# Side-chain variation in a nanobody against a plant ubiquitin-like domain

The surface that the nanobody covers consists mainly of β-strands, bordered by a helix and loops, and mixes aromatic and aliphatic side chains with polar and charged ones. It belongs to a ubiquitin-like domain-containing protein from flowering plants (Mesangiospermae), of which the sequence below may be a single domain.

Target sequence: MRKRLMQAMYIRVKRNKTTYFIQCDPTETTLSIKQKLHSLVDQPPGNQQLILLATTEVVLDDSKTLADQKVENDAVVALTLRKGFVLL

Starting nanobody: EVQLLESGGGEVQPGGSLRLSCAASGFTVGSNIMSWYRQAPGKQREWVSTIFPSGPTVYAESVKGRFTISRDNAKNTLYLQMSSLRAEDTAVYYCAKSKGPIFVVDDEKNLYWGQGTLVTVKP

Here is the predicted structure of the unmutated complex.
Amino acid sequence: MRKRLMQAMYIRVKRNKTTYFIQCDPTETTLSIKQKLHSLVDQPPGNQQLILLATTEVVLDDSKTLADQKVENDAVVALTLRKGFVLL
Amino acid sequence: EVQLLESGGGEVQPGGSLRLSCAASGFTVGSNIMSWYRQAPGKQREWVSTIFPSGPTVYAESVKGRFTISRDNAKNTLYLQMSSLRAEDTAVYYCAKSKGPIFVVDDEKNLYWGQGTLVTVKP
């Protein structure tokens, strides 16, 4: 069995008071993360926005990998929903 | 049938060590998200640590550096090595298995639970 170049990772996706610990791979895309979240937040990827909370806040691009966007293990990522622009 | 059986609890002095075990059946520990929780008398159940199938571990801030989660896949057993124990660590410790592929700390309905094992750290 070949040794992997990078170990699998997780990120902390935060929405309201809930933290989702999502096991992932550095080479997977932001879209892939949104697809994992779909059933948990009952919103398709198109209604999701993921924001990396690092030194600066960076909106993650669906088509880029986590590694390309410097999302590291144990990173904190905020989840906002497009319906969050609608008053409740 | 998913079963989780904790053992290894007992009384220890402050600064002492214990290793908790969770014998699992009905599923493979190494292929599942496994967690430890604890509940002190009169308090809500609190997350302690999680290990992912691919190996990453994560800890509550209150136990980081003192507790180590691990597993032995050949024995289908989850462990919690506790060191530098404090009176605040006194609790019933629970093994938990996530039902799905994502771990959510406060989503207790999506966890299978063991019966718990009592750890008492004498003041």

On the target, the strands supply Met9, Tyr10, Arg12 and the stretch from Thr18 to Gln23, the helix Lys36 and Leu40, and the loops Ala8, Lys17 and Asp74. Numbering runs sequentially along each chain and follows no antibody scheme. Every mutation lies in one of the binder's complementarity-determining regions (CDRs) and is compared with the current lead, initially the starting nanobody. All structures and outcomes come from computation, and none from an experiment.

## Step 1: p.Val105Thr

In the prediction, p.Val105Thr in CDR3 renders the binder less potent at binding than the current lead. Threonine exchanges a methyl group for a hydroxyl, but neither design is placed reliably on the target, so no contact explains the loss.

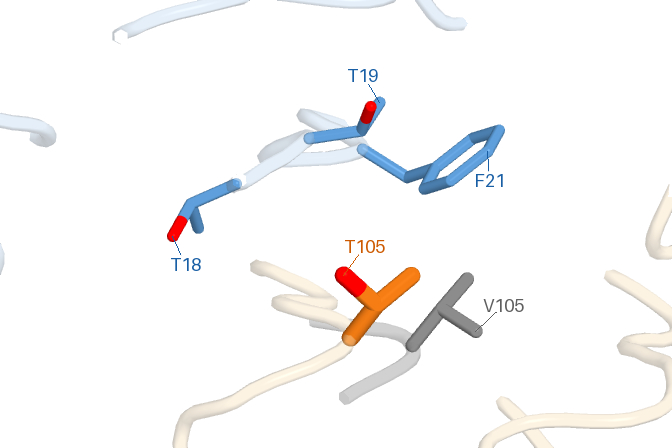
The p.Val105Thr site, with the old side chain in gray, the new one in orange, and target Thr18, Thr19 and Phe21 in blue. Here and below, any dashes link polar atoms that lie close in one sampled model; the text counts only contacts that most of the models share.

## Step 2: p.Val58Asn

The modelled interaction of the CDR2 variant p.Val58Asn loses strength against the current lead. A polar amide replaces a small hydrophobic group, although its surroundings are uncertain in both models.

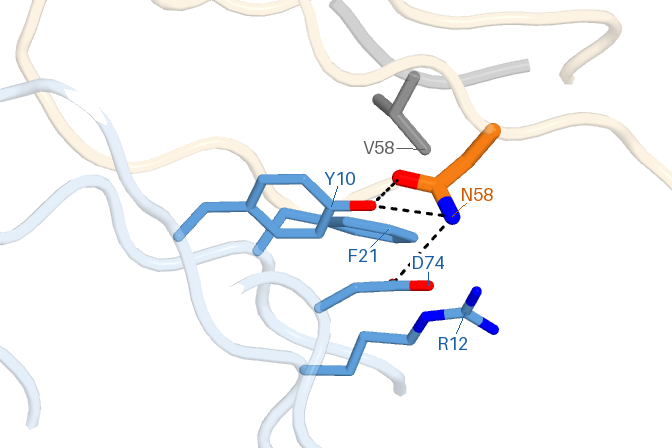
The p.Val58Asn site with target Tyr10, Arg12, Phe21 and Asp74.

## Step 3: p.Phe52Met

Through p.Phe52Met the binder is modified in CDR2, and its predicted affinity falls. A flexible thioether succeeds a rigid ring, but without a dependable pose the cause remains open.

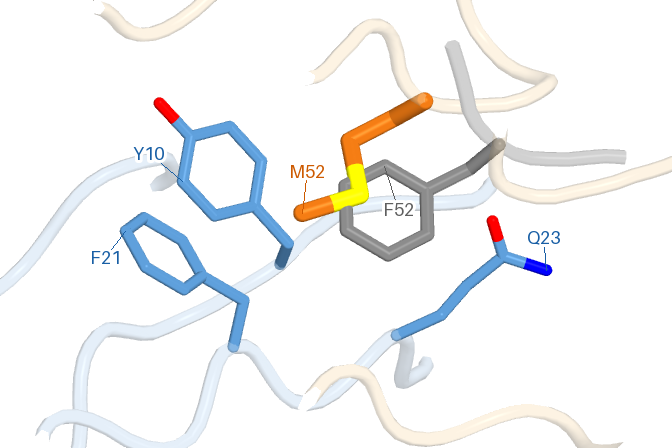
The p.Phe52Met site with target Tyr10, Phe21 and Gln23.

## Step 4: p.Ser54Trp

The CDR2 mutation p.Ser54Trp is expected to lower affinity. Tryptophan adds considerable bulk, though both complexes are too uncertain to show whether crowding is responsible.

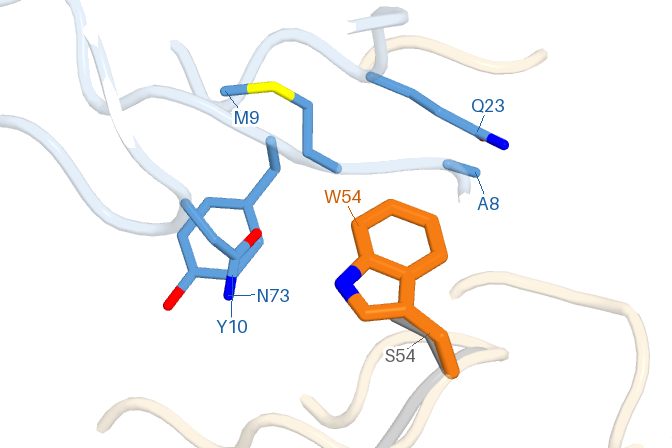
The p.Ser54Trp site, with the old binder superposed on the new pose, beside target Ala8, Met9, Tyr10 and Gln23.

## Step 5: p.Phe103Glu

Modelling suggests that p.Phe103Glu in CDR3 may make the nanobody a weaker binder. Trading the ring for a carboxylate leaves the binding mode unresolved, and the starting nanobody remains the current lead.

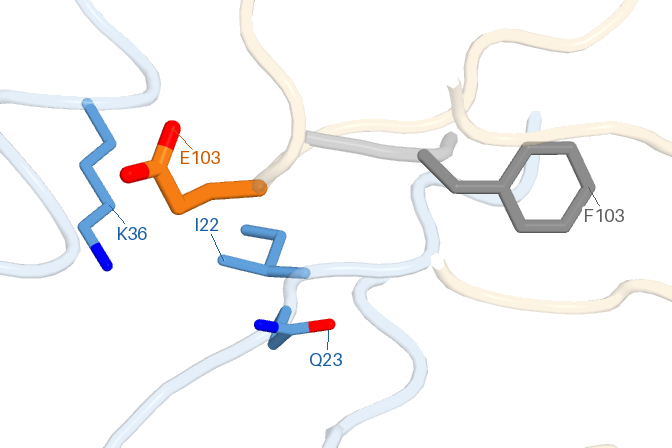
The p.Phe103Glu site, with the old binder superposed on the new pose, beside target Ile22, Gln23 and Lys36.

## Step 6: p.Phe103Leu

The predicted interaction of the p.Phe103Leu variant gains greatly in strength, and this design becomes the current lead. The nanobody now adopts a well-defined pose, in which its Leu103 rests against target Phe21 and shares a backbone-to-backbone hydrogen bond with it. Such bonding is typical of a loop pairing with a strand edge. Leucine may permit it by being less bulky than phenylalanine while offering a hydrophobic surface that glutamate lacks.

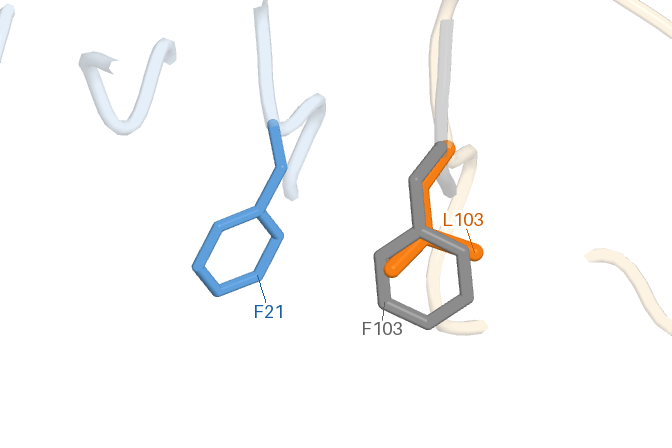
The p.Phe103Leu site with target Phe21.

## Step 7: p.Ile102Ala

With p.Ile102Ala in CDR3, computed affinity falls. Binder Ile102 nestles among target Tyr20, Ile22, Lys36 and Leu40, bridging strand and helix, whereas alanine only grazes Phe21, Ile22 and Leu40. A methyl group probably leaves this space underfilled.

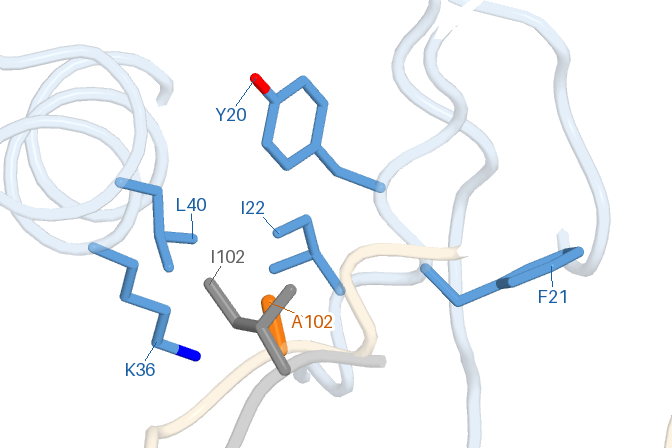
The p.Ile102Ala site with target Tyr20, Ile22, Lys36 and Leu40.

## Step 8: p.Ile102Leu

At the same position, p.Ile102Leu is expected to lower affinity sharply. The pose that seats isoleucine between strand and helix gives way to an uncertain one. Because the two residues are isomers, the shape of the side chain appears to matter beyond its volume.

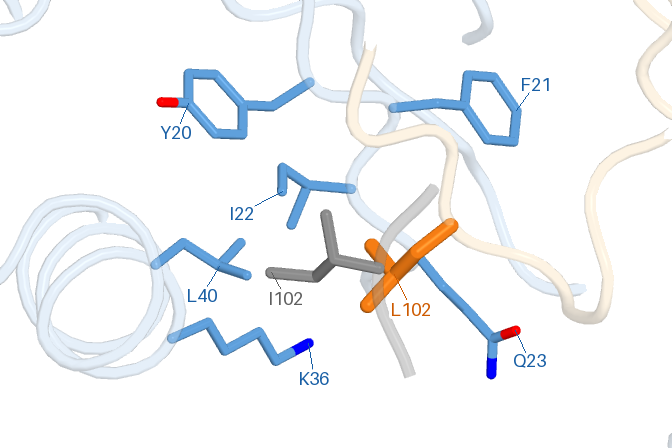
The p.Ile102Leu site with target Tyr20, Ile22, Lys36 and Leu40.

## Step 9: p.Ser54Thr

In the prediction, p.Ser54Thr in CDR2 leaves the binder about as potent as the current lead. Both residues make two hydrogen bonds to target Gln23, one through the binder backbone. Threonine also leans against Gln23, without evident benefit, so serine stays.

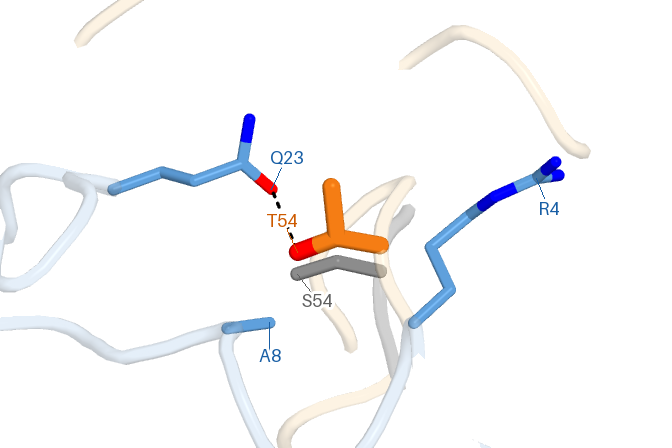
The p.Ser54Thr site with target Arg4, Ala8 and Gln23.

## Step 10: p.Ser54Leu

The modelled interaction of the p.Ser54Leu variant gains strength, and the mutation is carried forward. Leucine gives up the side-chain hydrogen bond to target Gln23, keeps the backbone one, and lies against target Ala8 and Gln23. Nearby, binder Pro56 comes into contact with target Met9. The broader packing plausibly outweighs the lost bond.

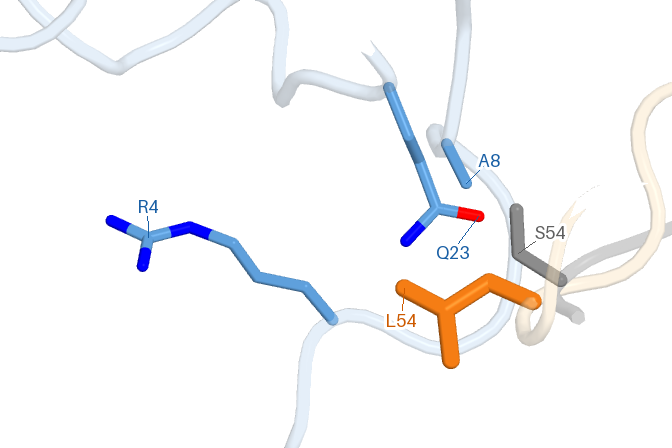
The p.Ser54Leu site with target Arg4, Ala8 and Gln23.

## Step 11: p.Val58Asp

Through p.Val58Asp, CDR2 acquires a negative charge, and predicted affinity falls steeply. Valine sits against target Tyr10 and Phe21, while the aspartate variant cannot be positioned reliably. Stripping water from a carboxylate beside these rings is likely to be costly.

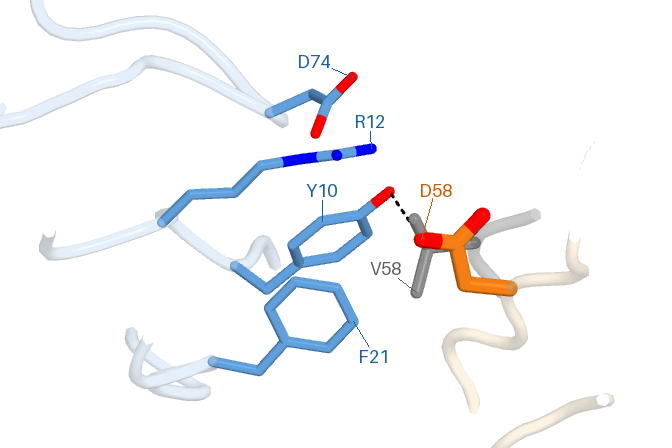
The p.Val58Asp site with target Tyr10, Arg12, Phe21 and Asp74.

## Step 12: p.Val58Ala

The mutation p.Val58Ala is expected to raise affinity, and it joins the current lead. Alanine retains contact with target Tyr10 but no longer reaches Phe21. Elsewhere, binder Trp47 meets target Arg12, the backbone of binder Tyr59 hydrogen-bonds to that arginine, and binder Lys64 forms a salt bridge with target Asp74. In exchange, binder Ile102 and Val104 lose touch with target Leu37 and Leu40, respectively. The smaller side chain may let the CDR2 flank settle closer to the target.

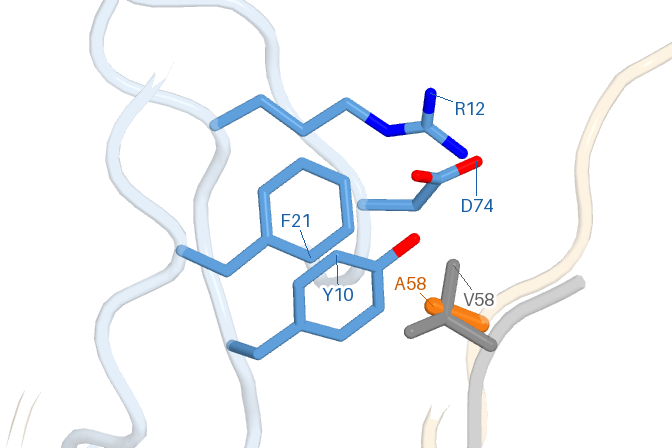
The p.Val58Ala site with target Tyr10, Arg12, Phe21 and Asp74.

## Step 13: p.Val104Glu

Modelling suggests that p.Val104Glu in CDR3 may render the binder less potent. Glutamate preserves valine's contact with target Tyr20 and adds one with Leu40, so lost packing does not explain the result. A charge may simply be unwelcome among these largely nonpolar neighbours.

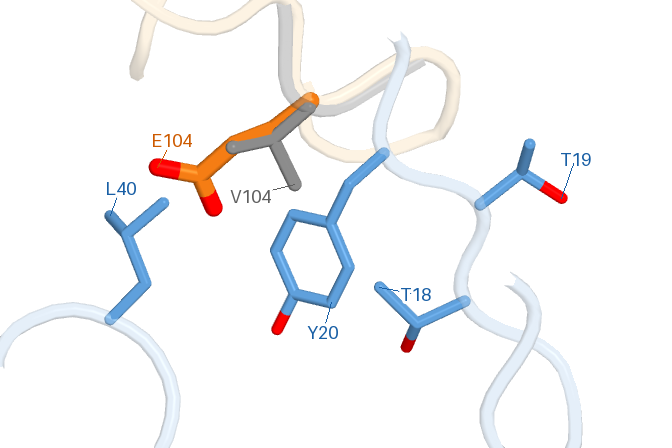
The p.Val104Glu site with target Thr18, Thr19, Tyr20 and Leu40.

## Step 14: p.Pro56Ile

The computed interaction of the CDR2 variant p.Pro56Ile keeps roughly the strength of the current lead. Like proline, isoleucine touches target Ala8 and Met9, and it also extends to Tyr10. The added reach brings no clear advantage, and proline is retained.

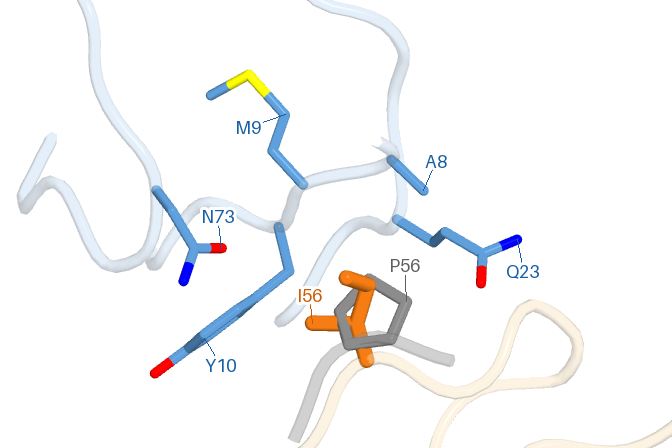
The p.Pro56Ile site with target Ala8, Met9 and Tyr10.

## Step 15: p.Ile102Tyr

With p.Ile102Tyr in CDR3, predicted affinity drops far below that of the current lead. Tyrosine still meets target Ile22, Lys36 and Leu40 but loses Tyr20, and binder Asp106 loses its hydrogen bond to the backbone of target Thr19. The large ring may displace the loop from the strand.

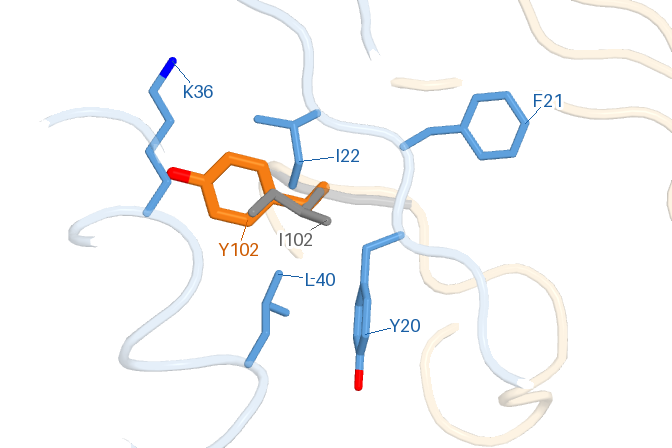
The p.Ile102Tyr site with target Tyr20, Ile22, Lys36 and Leu40.

## Step 16: p.Ala58Trp

The CDR2 mutation p.Ala58Trp is expected to lower affinity severely. Alanine fits against target Tyr10, whereas tryptophan yields no trustworthy pose, which suggests that there is too little room for an indole ring.

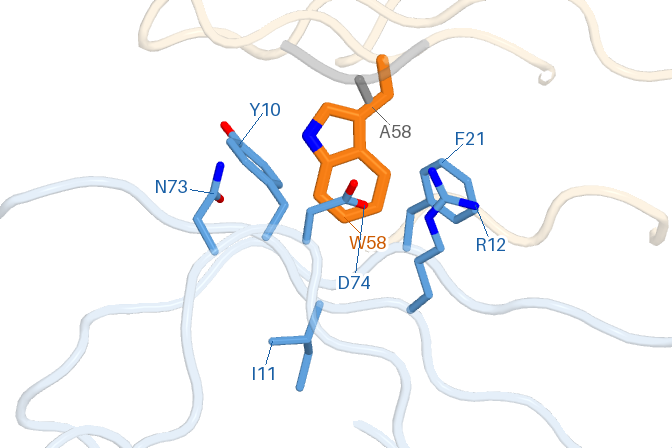
The p.Ala58Trp site with target Tyr10, Arg12, Phe21 and Asp74.

## Step 17: p.Leu54Tyr

In the prediction, p.Leu54Tyr in CDR2 renders the binder much less potent, so leucine stays. Tyrosine merely brushes target Ala8 and forfeits the packing and backbone hydrogen bond with Gln23. Binder Trp47 and Tyr59 also disengage from target Arg12. Binder Val104 regains target Leu40, and binder Lys64 is no longer near the like charge of Arg12, but these changes apparently cannot compensate.

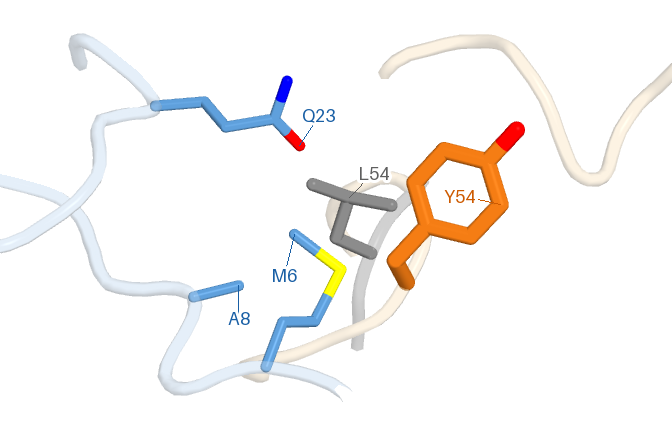
The p.Leu54Tyr site with target Met6, Ala8 and Gln23.

## The design with p.Ser54Leu, p.Val58Ala and p.Phe103Leu

The best-ranked design is that of step 12. Its interface is modelled with confidence, and it is predicted to bind far more strongly than the starting nanobody.

Final sequence: EVQLLESGGGEVQPGGSLRLSCAASGFTVGSNIMSWYRQAPGKQREWVSTIFPLGPTAYAESVKGRFTISRDNAKNTLYLQMSSLRAEDTAVYYCAKSKGPILVVDDEKNLYWGQGTLVTVKP

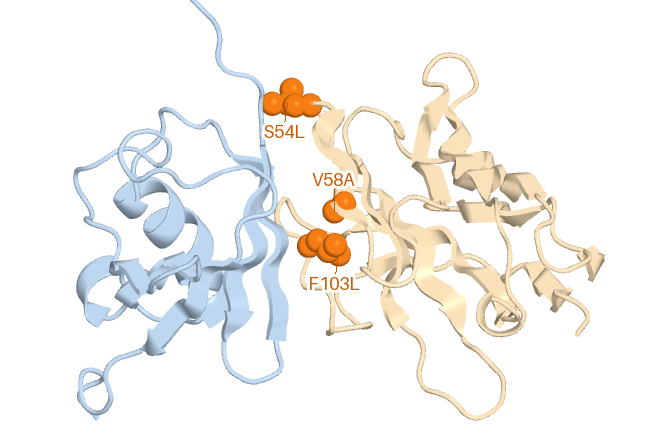
The whole final complex, with the target in pale blue, the binder in pale orange, and the side chains that differ from the start as orange spheres.

## What the target asks of a binder

The predictions favor a CDR3 that pairs with the target strand, with binder Leu103 and Val105 bonding backbone to backbone with target Phe21 and Thr19, and binder Asp106 also engaging the Thr19 backbone. Leucine is preferred to phenylalanine or glutamate at binder position 103, and valine to glutamate at 104. Position 102, between strand and helix, calls for isoleucine: alanine, tyrosine and even leucine all fare worse.

In CDR2, binder Phe52 covers target Tyr10, Phe21 and Gln23. The models favor leucine at binder position 54 and alanine at 58, while 56 accepts proline or isoleucine. The small residue at 58 comes with additional contacts, from binder Tyr59 and framework Trp47 to target Arg12, and from framework Lys64 to target Asp74.

The predictions argue against large aromatic residues at binder positions 54, 58 and 102, and against acidic ones at 58, 103 and 104. Across this surface, they favor nonpolar side chains closely matched in size and shape to the available space.